# Designing a nanobody against an archaeal ABC transporter ATP-binding protein

The target is the ATP-binding protein of an archaeal ABC transporter.

Target sequence: MAALIDVRDIVFSYGSSTILNNVSMEAPDGQFVAVIGPSGCGKSTLLRIIAGLIKPNSGVVLYSGKEVTAPIRDMSFVFQDFALLPWLTNRENVELGLYNFDLTDDEKEAKANEMLGRMGLGGFEESYPNALSGGMKQRVGIARAIISSPRVLLMDEPFSSLDALTAESLRSEVMEMLLNKDISVNCIVMITHNVEEAVEMADRIVVLSDKPSVVKGVKEVTLKRPRNTHSRDFVRVMDEVYGMLTRKAGTA

Starting nanobody, numbered sequentially along the chain: QVQLQESGGGLVQAGGSLRLSCAASGYTFGIYNIGWYRQAPGKEREFVAAILFIGPTAYADSVKGRFTISRDNAKNTVYLQMNSLKPEDTAVYYCAASDIDSPSPDYWGQGTQVTVSS

Predicted complex (target, then binder):
């Protein structure tokens, strides 16, 4: 049985500098997969290859058994630094998620306003991104990503630019939307350098090495949600993942 | 290293047309958002038009219906077709590129002068 996303033998180089060195991983439908690794490794490159934004030198990404060679409608992307266009209003930024939809301008406006309301940004629709805090900007970015009703959400360090309290609040909100089936998204691939975040949110953690990156290991996280980050079981999983990050190749 | 080079500027009579080109080297347009900006004498640089790597275009209100942005990824070139030009369109026009992760341009061209005479 093939996973929803199947990454096979990916090799990627910038010129002579190899970034990814034969990386394989799977993201099953219904799962939250986190990809972690050292700062500056190939995590972001891998996510962009999965999204169809970058073509690998060799290997393939399959989505529902079909090769991904360009961005597809079923996948949406949440960027670390929000990627909001400053000359567009917040509503207009969210409407970009409905690009290529057969909808009137009025229909796009109504859907974007509704989504902004759901994200707690009622009253900010006609404001511009520069009027928003970082947490509010990320909520606009998430709204833009989910408004197209994607099956897959790809997230590139989605909470790393936020202060701790704002990040915690947004993580809780995202998990609530997913668990309550309030949105169409059923499969997530998130890159992060934060082990606690990965253990808190993910069903599966894929651990990458330093460049040239390989898969060092995969940890299945079976803790019931909501997860208590102070429990013995949570701390044990954290220790296991941290050990995988620091383990040298070829050692037991 | 991304380098952007604008061309196609010049002197044109009001009501005329020009097509600006922005040629890029050192990257592919498939991963950048490309924009045109302009700066008239004594004024701040202002947004004119953009084309996103995923396809959507955006325009400043002052140019909607008159200007069209397009791209040719095979040539790594973005075009700005400027029709029904007005003296108010007189400015130095700059091409700019933003990585998909960046809220503002990472790279700027040198600019090309457009002068619209009455």
């Amino acid at each position: 049985m093939a996973a929803l996303i199947d990454v096979r033998d990916i090799v990627f180089s910038y010129g002579s500098s190899t970034i990814l060195n034969n990386v394989s991983m799977e993201a099953p439908d219904g799962q939250f997969v986190a990809v972690i690794g050292p700062s500056g490794c190939g995590k972001s490159t891998l996510l962009r290859i999965i999204a169809g934004l970058i073509k690998p030198n060799s290997g393939v990404v399959l989505y529902s058994g079909k090769e991904v060679t360009a961005p597809i409608r079923d996948m949406s992307f949440v960027f670390q630094d929000f990627a909001l266009l400053p000359w567009l209003t917040n509503r207009e930024n969210v409407e970009l998620g409905l690009y290529n939809f057969d909808l009137t301008d009025d229909e796009k406006e109504a859907k974007a306003n509704e989504m902004l309301g759901r994200m707690g940004l009622g009253g900010f629709e006609e404001s511009y991104p520069n009027a928003l805090s970082g947490g509010m900007k990320q909520r606009v970015g998430i709204a833009r990503a989910i408004i197209s009703s994607p099956r897959v959400l790809l997230m590139d360090e989605p909470f790393s630019s936020l202060d701790a309290l704002t990040a915690e609040s947004l993580r809780s909100e995202v998990m609530e939307m997913l668990l309550n089936k309030d949105i169409s998204v059923n499969c997530i691939v998130m890159i992060t350098h934060n082990v606690e975040e990965a253990v808190e949110m993910a069903d599966r953690i894929v651990v990458l090495s330093d460049k040239p990156s390989v898969v060092k290991g995969v940890k299945e996280v079976t803790l019931k949600r909501p997860r208590n980050t102070h429990s013995r079981d949570f701390v044990r999983v954290m220790d296991e993942v941290y050990g995988m990050l620091t383990r040298k190749a070829g050692t037991a | 290293q991304v380098q952007l080079q604008e061309s196609g500027g010049g002197l044109v009579q009001a009501g005329g047309s020009l097509r600006l080109s922005c040629a890029a080297s050192g990257y592919t347009f498939g991963i950048y958002n490309i924009g045109w900006y302009r700066q008239a004498p004594g004024k701040e640089r202002e947004f004119v038009a953009a084309i996103l790597f995923i396809g959507p275009t955006a325009y400043a209100d002052s140019v909607k219906g008159r200007f069209t942005i397009s791209r040719d990824n095979a040539k790594n070139t973005v075009y700005l077709q400027m029709n029904s030009l007005k003296p108010e369109d007189t400015a130095v026009y700059y091409c700019a590129a933003s990585d998909i992760d960046s809220p503002s341009p990472d790279y700027w061209g040198q600019g090309t002068q457009v002068t619209v005479s009455s």

All structures and binding effects described here are computed, and none has been measured.

## The three CDR loops

Quick check on G30L: is it a predicted gain, loss or wash? A loss. The mutation replaces a flexible glycine in the binder's CDR1 with a hydrophobic leucine. Neither version settles into a reliable position on the target, so there are no contacts to explain the drop. The starting sequence remains the working design.

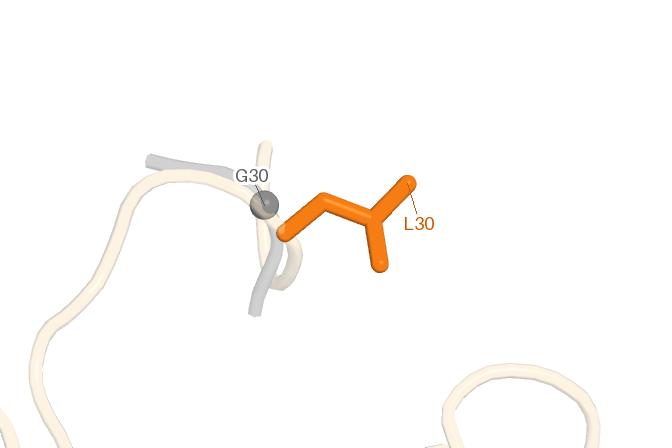
G30L, with no target residue near enough to draw; in the close-ups, old side chains are gray, new ones orange and target residues blue. Each close-up shows one of several predicted models, with close polar atoms joined by dashes; the text goes by what most predictions agree on, which may be fewer bonds.

Is F53L neutral as far as predicted binding goes? No, it is detrimental. Binder Phe53 in CDR2 trades its aromatic ring for a smaller aliphatic side chain. The ring may offer useful packing surface, but with placement uncertain before and after, that is only a guess. Phe53 stays.

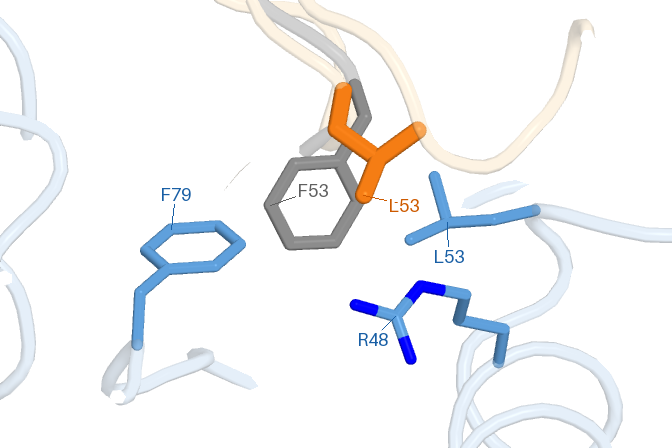
F53L with target Arg48, Leu53 and Phe79, the old binder laid onto the new pose.

How does modelled binding shift, if at all, with D101K? It shifts downward. The mutation turns a negative charge in the binder's CDR3 into a positive one. The docking is still too uncertain to tie the result to any particular charge pairing, and the working design keeps Asp101.

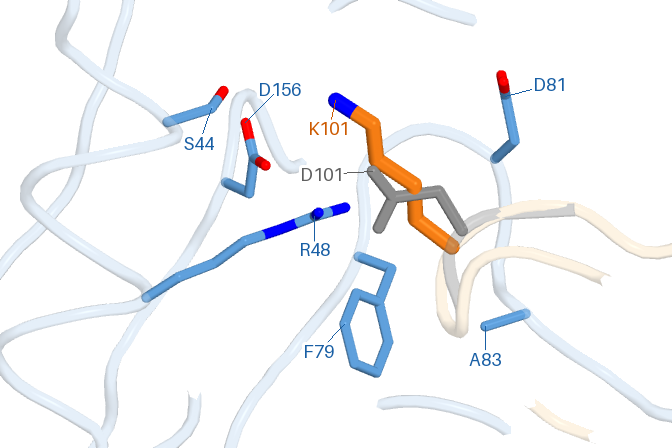
D101K with nearby target residues, including Arg48, Phe79, Asp81 and Asp156.

## CDR2 and position 103 of CDR3

Gain, loss or wash for P56I? A predicted loss. Isoleucine removes the proline's backbone constraint in CDR2 and brings a bulky side chain that branches close to the backbone. No dependable binding arrangement emerges to show why it fares worse, and the mutation is dropped.

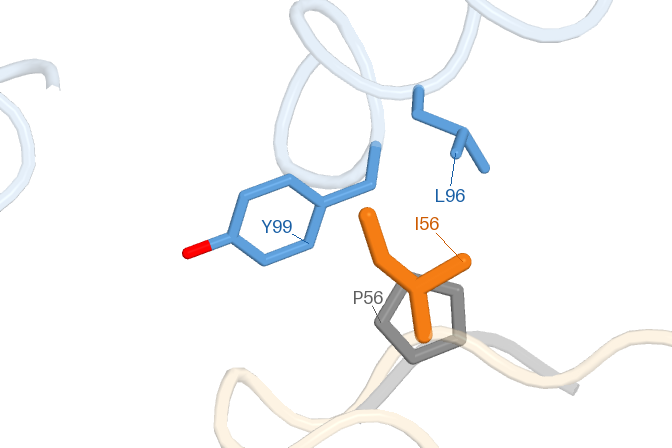
P56I beside target Leu96 and Tyr99.

Is P56A a neutral change in the prediction? No, it is beneficial. Where the proline version has no trustworthy placement, this design has a defined interface, with binder Ala56 resting against Tyr99 in a target loop. Isoleucine also removes the proline yet does worse, so the likely advantage is a small side chain that lets CDR2 lie close to the tyrosine. P56A enters the working design.

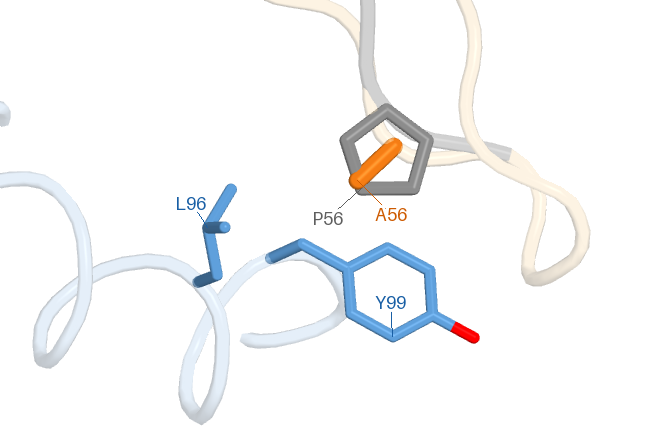
P56A beside target Leu96 and Tyr99.

Which way does predicted binding move, if at all, with L52P and A56M together? Sharply downward. In the working design, binder Leu52 lies against target Leu85 and Leu96, and Ala56 meets target Tyr99. With both CDR2 mutations, the complex no longer has a reliable arrangement. Proline could distort the loop and remove leucine's hydrophobic contacts, while methionine could crowd the tyrosine. This design cannot separate those effects, and neither mutation is kept.

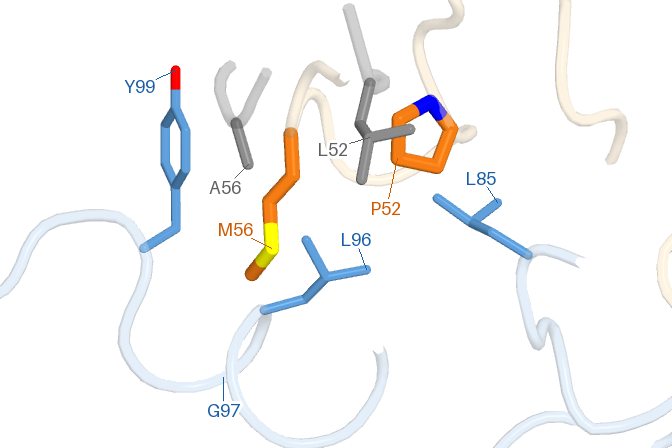
L52P and A56M with target Leu85, Leu96, Gly97 and Tyr99.

What about P103L: gain, loss or wash? A large predicted loss. Binder Pro103 in CDR3 only grazes Leu84 and Pro86 in a target loop. Leucine might seem a natural way to extend that hydrophobic contact, but the binder's placement becomes uncertain instead. The longer side chain may not fit beside the loop, so the working design keeps its proline.

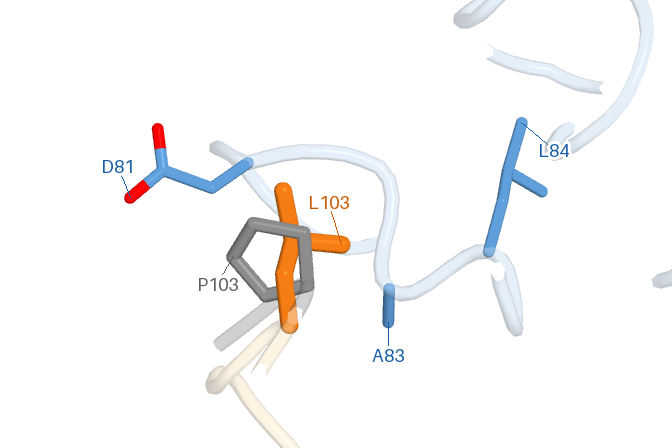
P103L with target Asp81, Ala83 and Leu84.

Does I54G leave expected binding unchanged? No, it is detrimental. Binder Ile54 in CDR2 packs against target Tyr99, and with glycine there the well-defined docking is lost. Glycine has no side chain to cover the aromatic ring and also makes a loop more flexible, either of which could account for the decline. The mutation is set aside.

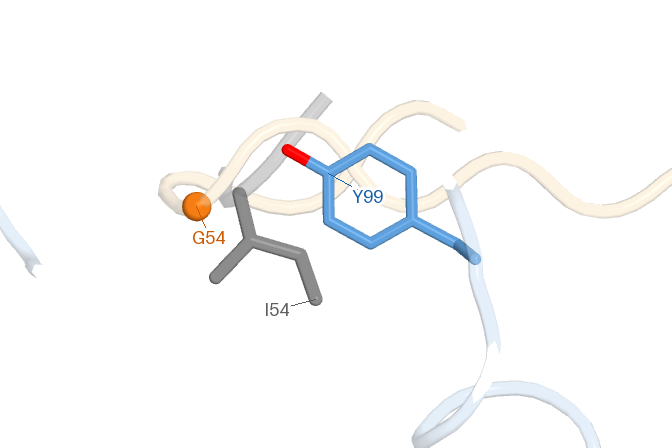
I54G beside target Tyr99.

## Around target Arg48, Phe79 and Tyr99

Can you tell how modelled binding shifts, if at all, with I100M? It shifts upward. Binder Ile100 in CDR3 touches only target Phe79. Methionine keeps that contact and also reaches target Phe77 on a strand, Leu53 in a loop and Arg48 on a helix. Its long, unbranched side chain probably follows this largely hydrophobic surface better than the compact isoleucine can.

Other contacts adjust too. Binder Asp101 now lies against target Phe79, and binder Tyr37 takes over from Ala50 in touching target Trp87. I100M joins P56A in the working design.

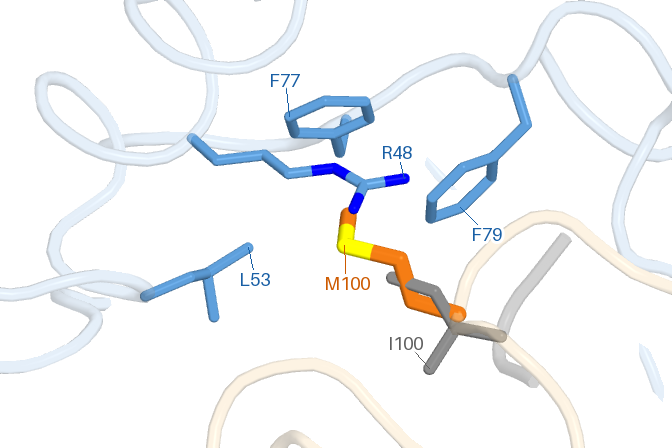
I100M with target Arg48, Leu53, Phe77 and Phe79.

Quick check on D101F: gain, loss or wash? A heavy loss in predicted binding. Binder Asp101 forms a salt bridge with target Arg48 and touches Phe79, although it also sits near the like charge of target Asp156. Phenylalanine removes that repulsion and lies against both Arg48 and Phe79, but it offers the arginine no salt bridge or hydrogen bond.

Binder Phe53 also loses its hold on target Leu53 and Phe79, and binder Tyr37 leaves Trp87. A new backbone hydrogen bond from binder Gly55 to target Tyr99 apparently does not compensate. The ring seems to cost a polar interaction and unsettle its neighbors, and Asp101 stays.

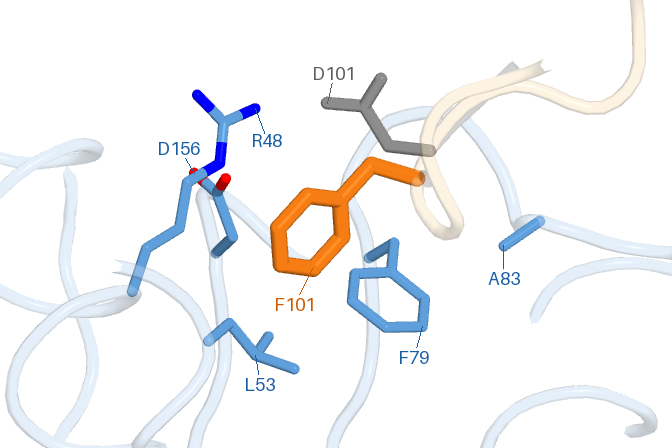
D101F with target Arg48, Leu53, Phe79, Ala83 and Asp156.

Is D101T neutral as far as computed binding goes? No, it is strongly detrimental. Threonine is small and polar, keeps the contact with target Phe79 and removes the negative charge near Asp156. However, the salt bridge with target Arg48 disappears and no hydrogen bond replaces it. As with phenylalanine, relieving the repulsion appears not to make up for losing the polar link to the arginine. The working design is unchanged.

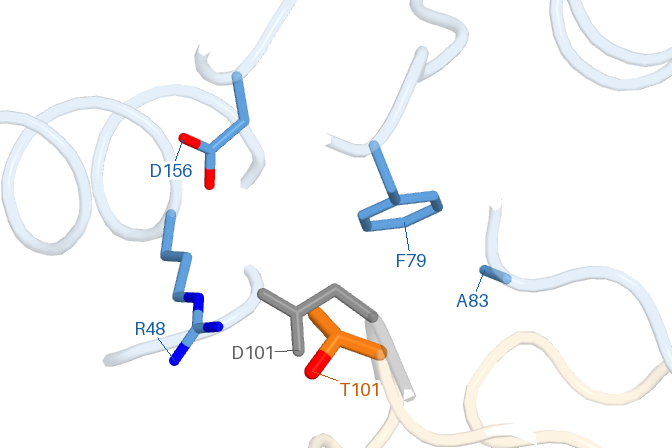
D101T with target Arg48, Phe79, Ala83 and Asp156.

How does predicted binding respond to I54F combined with D101S? It shifts upward. In CDR2, binder Phe54 preserves the packing and backbone hydrogen bond that isoleucine makes with target Tyr99, and it extends to Leu96 on a target helix. In CDR3, Ser101 stays against target Phe79 and replaces the salt bridge to Arg48 with a hydrogen bond, leaving no negative charge near Asp156.

Elsewhere, binder Thr28 meets target Ile54, binder Phe53 reaches target Phe77, and binder Ala56 picks up target Leu96 as Leu52 releases it. The larger aromatic surface may help, as may a serine that engages Arg48 where threonine does not. Neither mutation is tested alone, so the credit belongs to the pair, and both are carried forward.

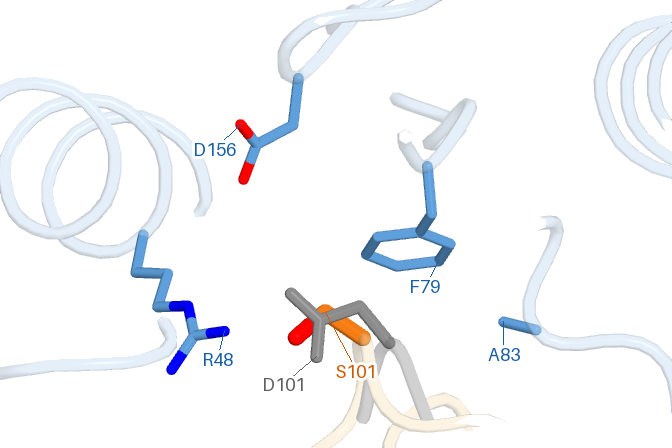
D101S with target Arg48, Phe79, Ala83 and Asp156.

## Along the target loop from Ala83 to Leu88

Gain, loss or wash for A58I? A large predicted loss. Binder Ala58 in CDR2 sits against target Leu88. Isoleucine keeps that contact and adds target Leu96, which binder Leu52 also regains. Meanwhile, binder Ala56 loses Leu96, Phe53 loses Phe77 and Tyr37 loses Trp87. The extra bulk may push CDR2 out of its preferred seat, though these exchanges do not clearly explain the size of the drop. Ala58 is retained.

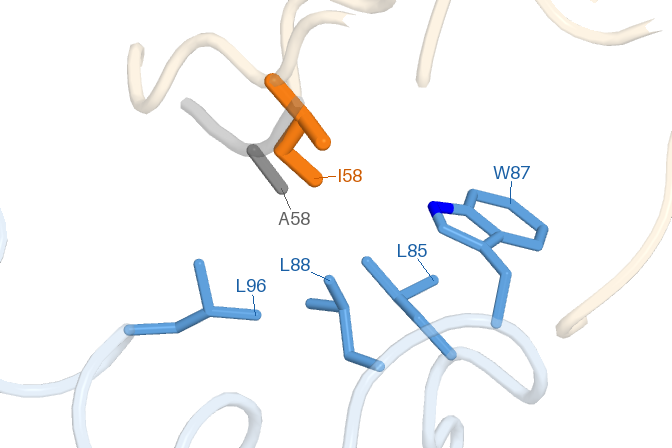
A58I with target Leu85, Trp87, Leu88 and Leu96.

Is P103T a neutral change for modelled binding? No, it is beneficial. In place of proline's glancing contact with target Leu84 and Pro86, binder Thr103 nestles against Ala83, Leu84 and Leu85 and forms a hydrogen bond to the backbone of Leu84. Binder Tyr37 loses its contact with target Trp87, yet the design still improves. Given the poor result with leucine, this position seems to suit a compact side chain that can both pack and satisfy a backbone polar group. P103T is kept.

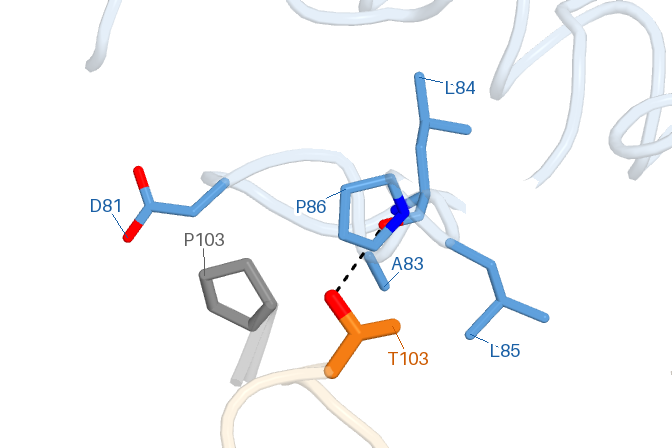
P103T with target Asp81, Ala83, Leu84, Leu85 and Pro86.

## What the predictions favor on this target

The best design overall carries I54F, P56A, I100M, D101S and P103T. It is predicted to bind far better than the starting nanobody, and its interface is modelled with confidence.

Final sequence: QVQLQESGGGLVQAGGSLRLSCAASGYTFGIYNIGWYRQAPGKEREFVAAILFFGATAYADSVKGRFTISRDNAKNTVYLQMNSLKPEDTAVYYCAASDMSSTSPDYWGQGTQVTVSS

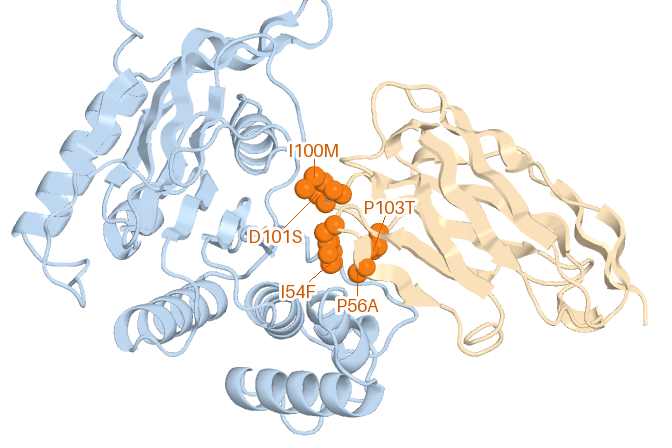
The whole final complex, with the target in pale blue, the binder in pale orange and side chains that differ from the start as orange spheres.

The predictions favor hydrophobic coverage of target Leu53, Phe77 and Phe79, supplied by the binder's aromatic Phe53 and long, flexible Met100. Binder Ile31 adds contacts with target Leu53 and Ile54. Around target Leu96 and Tyr99, they favor a substantial hydrophobic side chain at binder position 54, whose backbone hydrogen bonds to Tyr99, alongside a small alanine at 56.

Along the target loop from Ala83 to Leu88, binder Leu52 covers Leu85, framework Phe47 meets Trp87 and the small Ala58 sits against Leu88. Binder position 103 does best with threonine, which combines packing with a hydrogen bond to the loop's backbone.

Charged partners complete the modelled interface: binder Asp99 pairs with target Arg48 and framework Lys64 with target Glu92, although neither binder position is varied. At binder position 101, the predictions favor aspartate, or serine when accompanied by Phe54. Serine's hydrogen bond to Arg48 is absent from the final model, where it simply lies against Phe79, so that bond may not be essential.

The predictions disfavor lysine, phenylalanine or threonine at binder position 101, leucine at 30, 53 or 103, glycine at 54, isoleucine at 56 or 58, and Pro52 combined with Met56. Added hydrophobic bulk appears to help only where there is room for it, so the favored binder has large side chains at 53, 54 and 100 and compact ones at 56, 58, 101 and 103.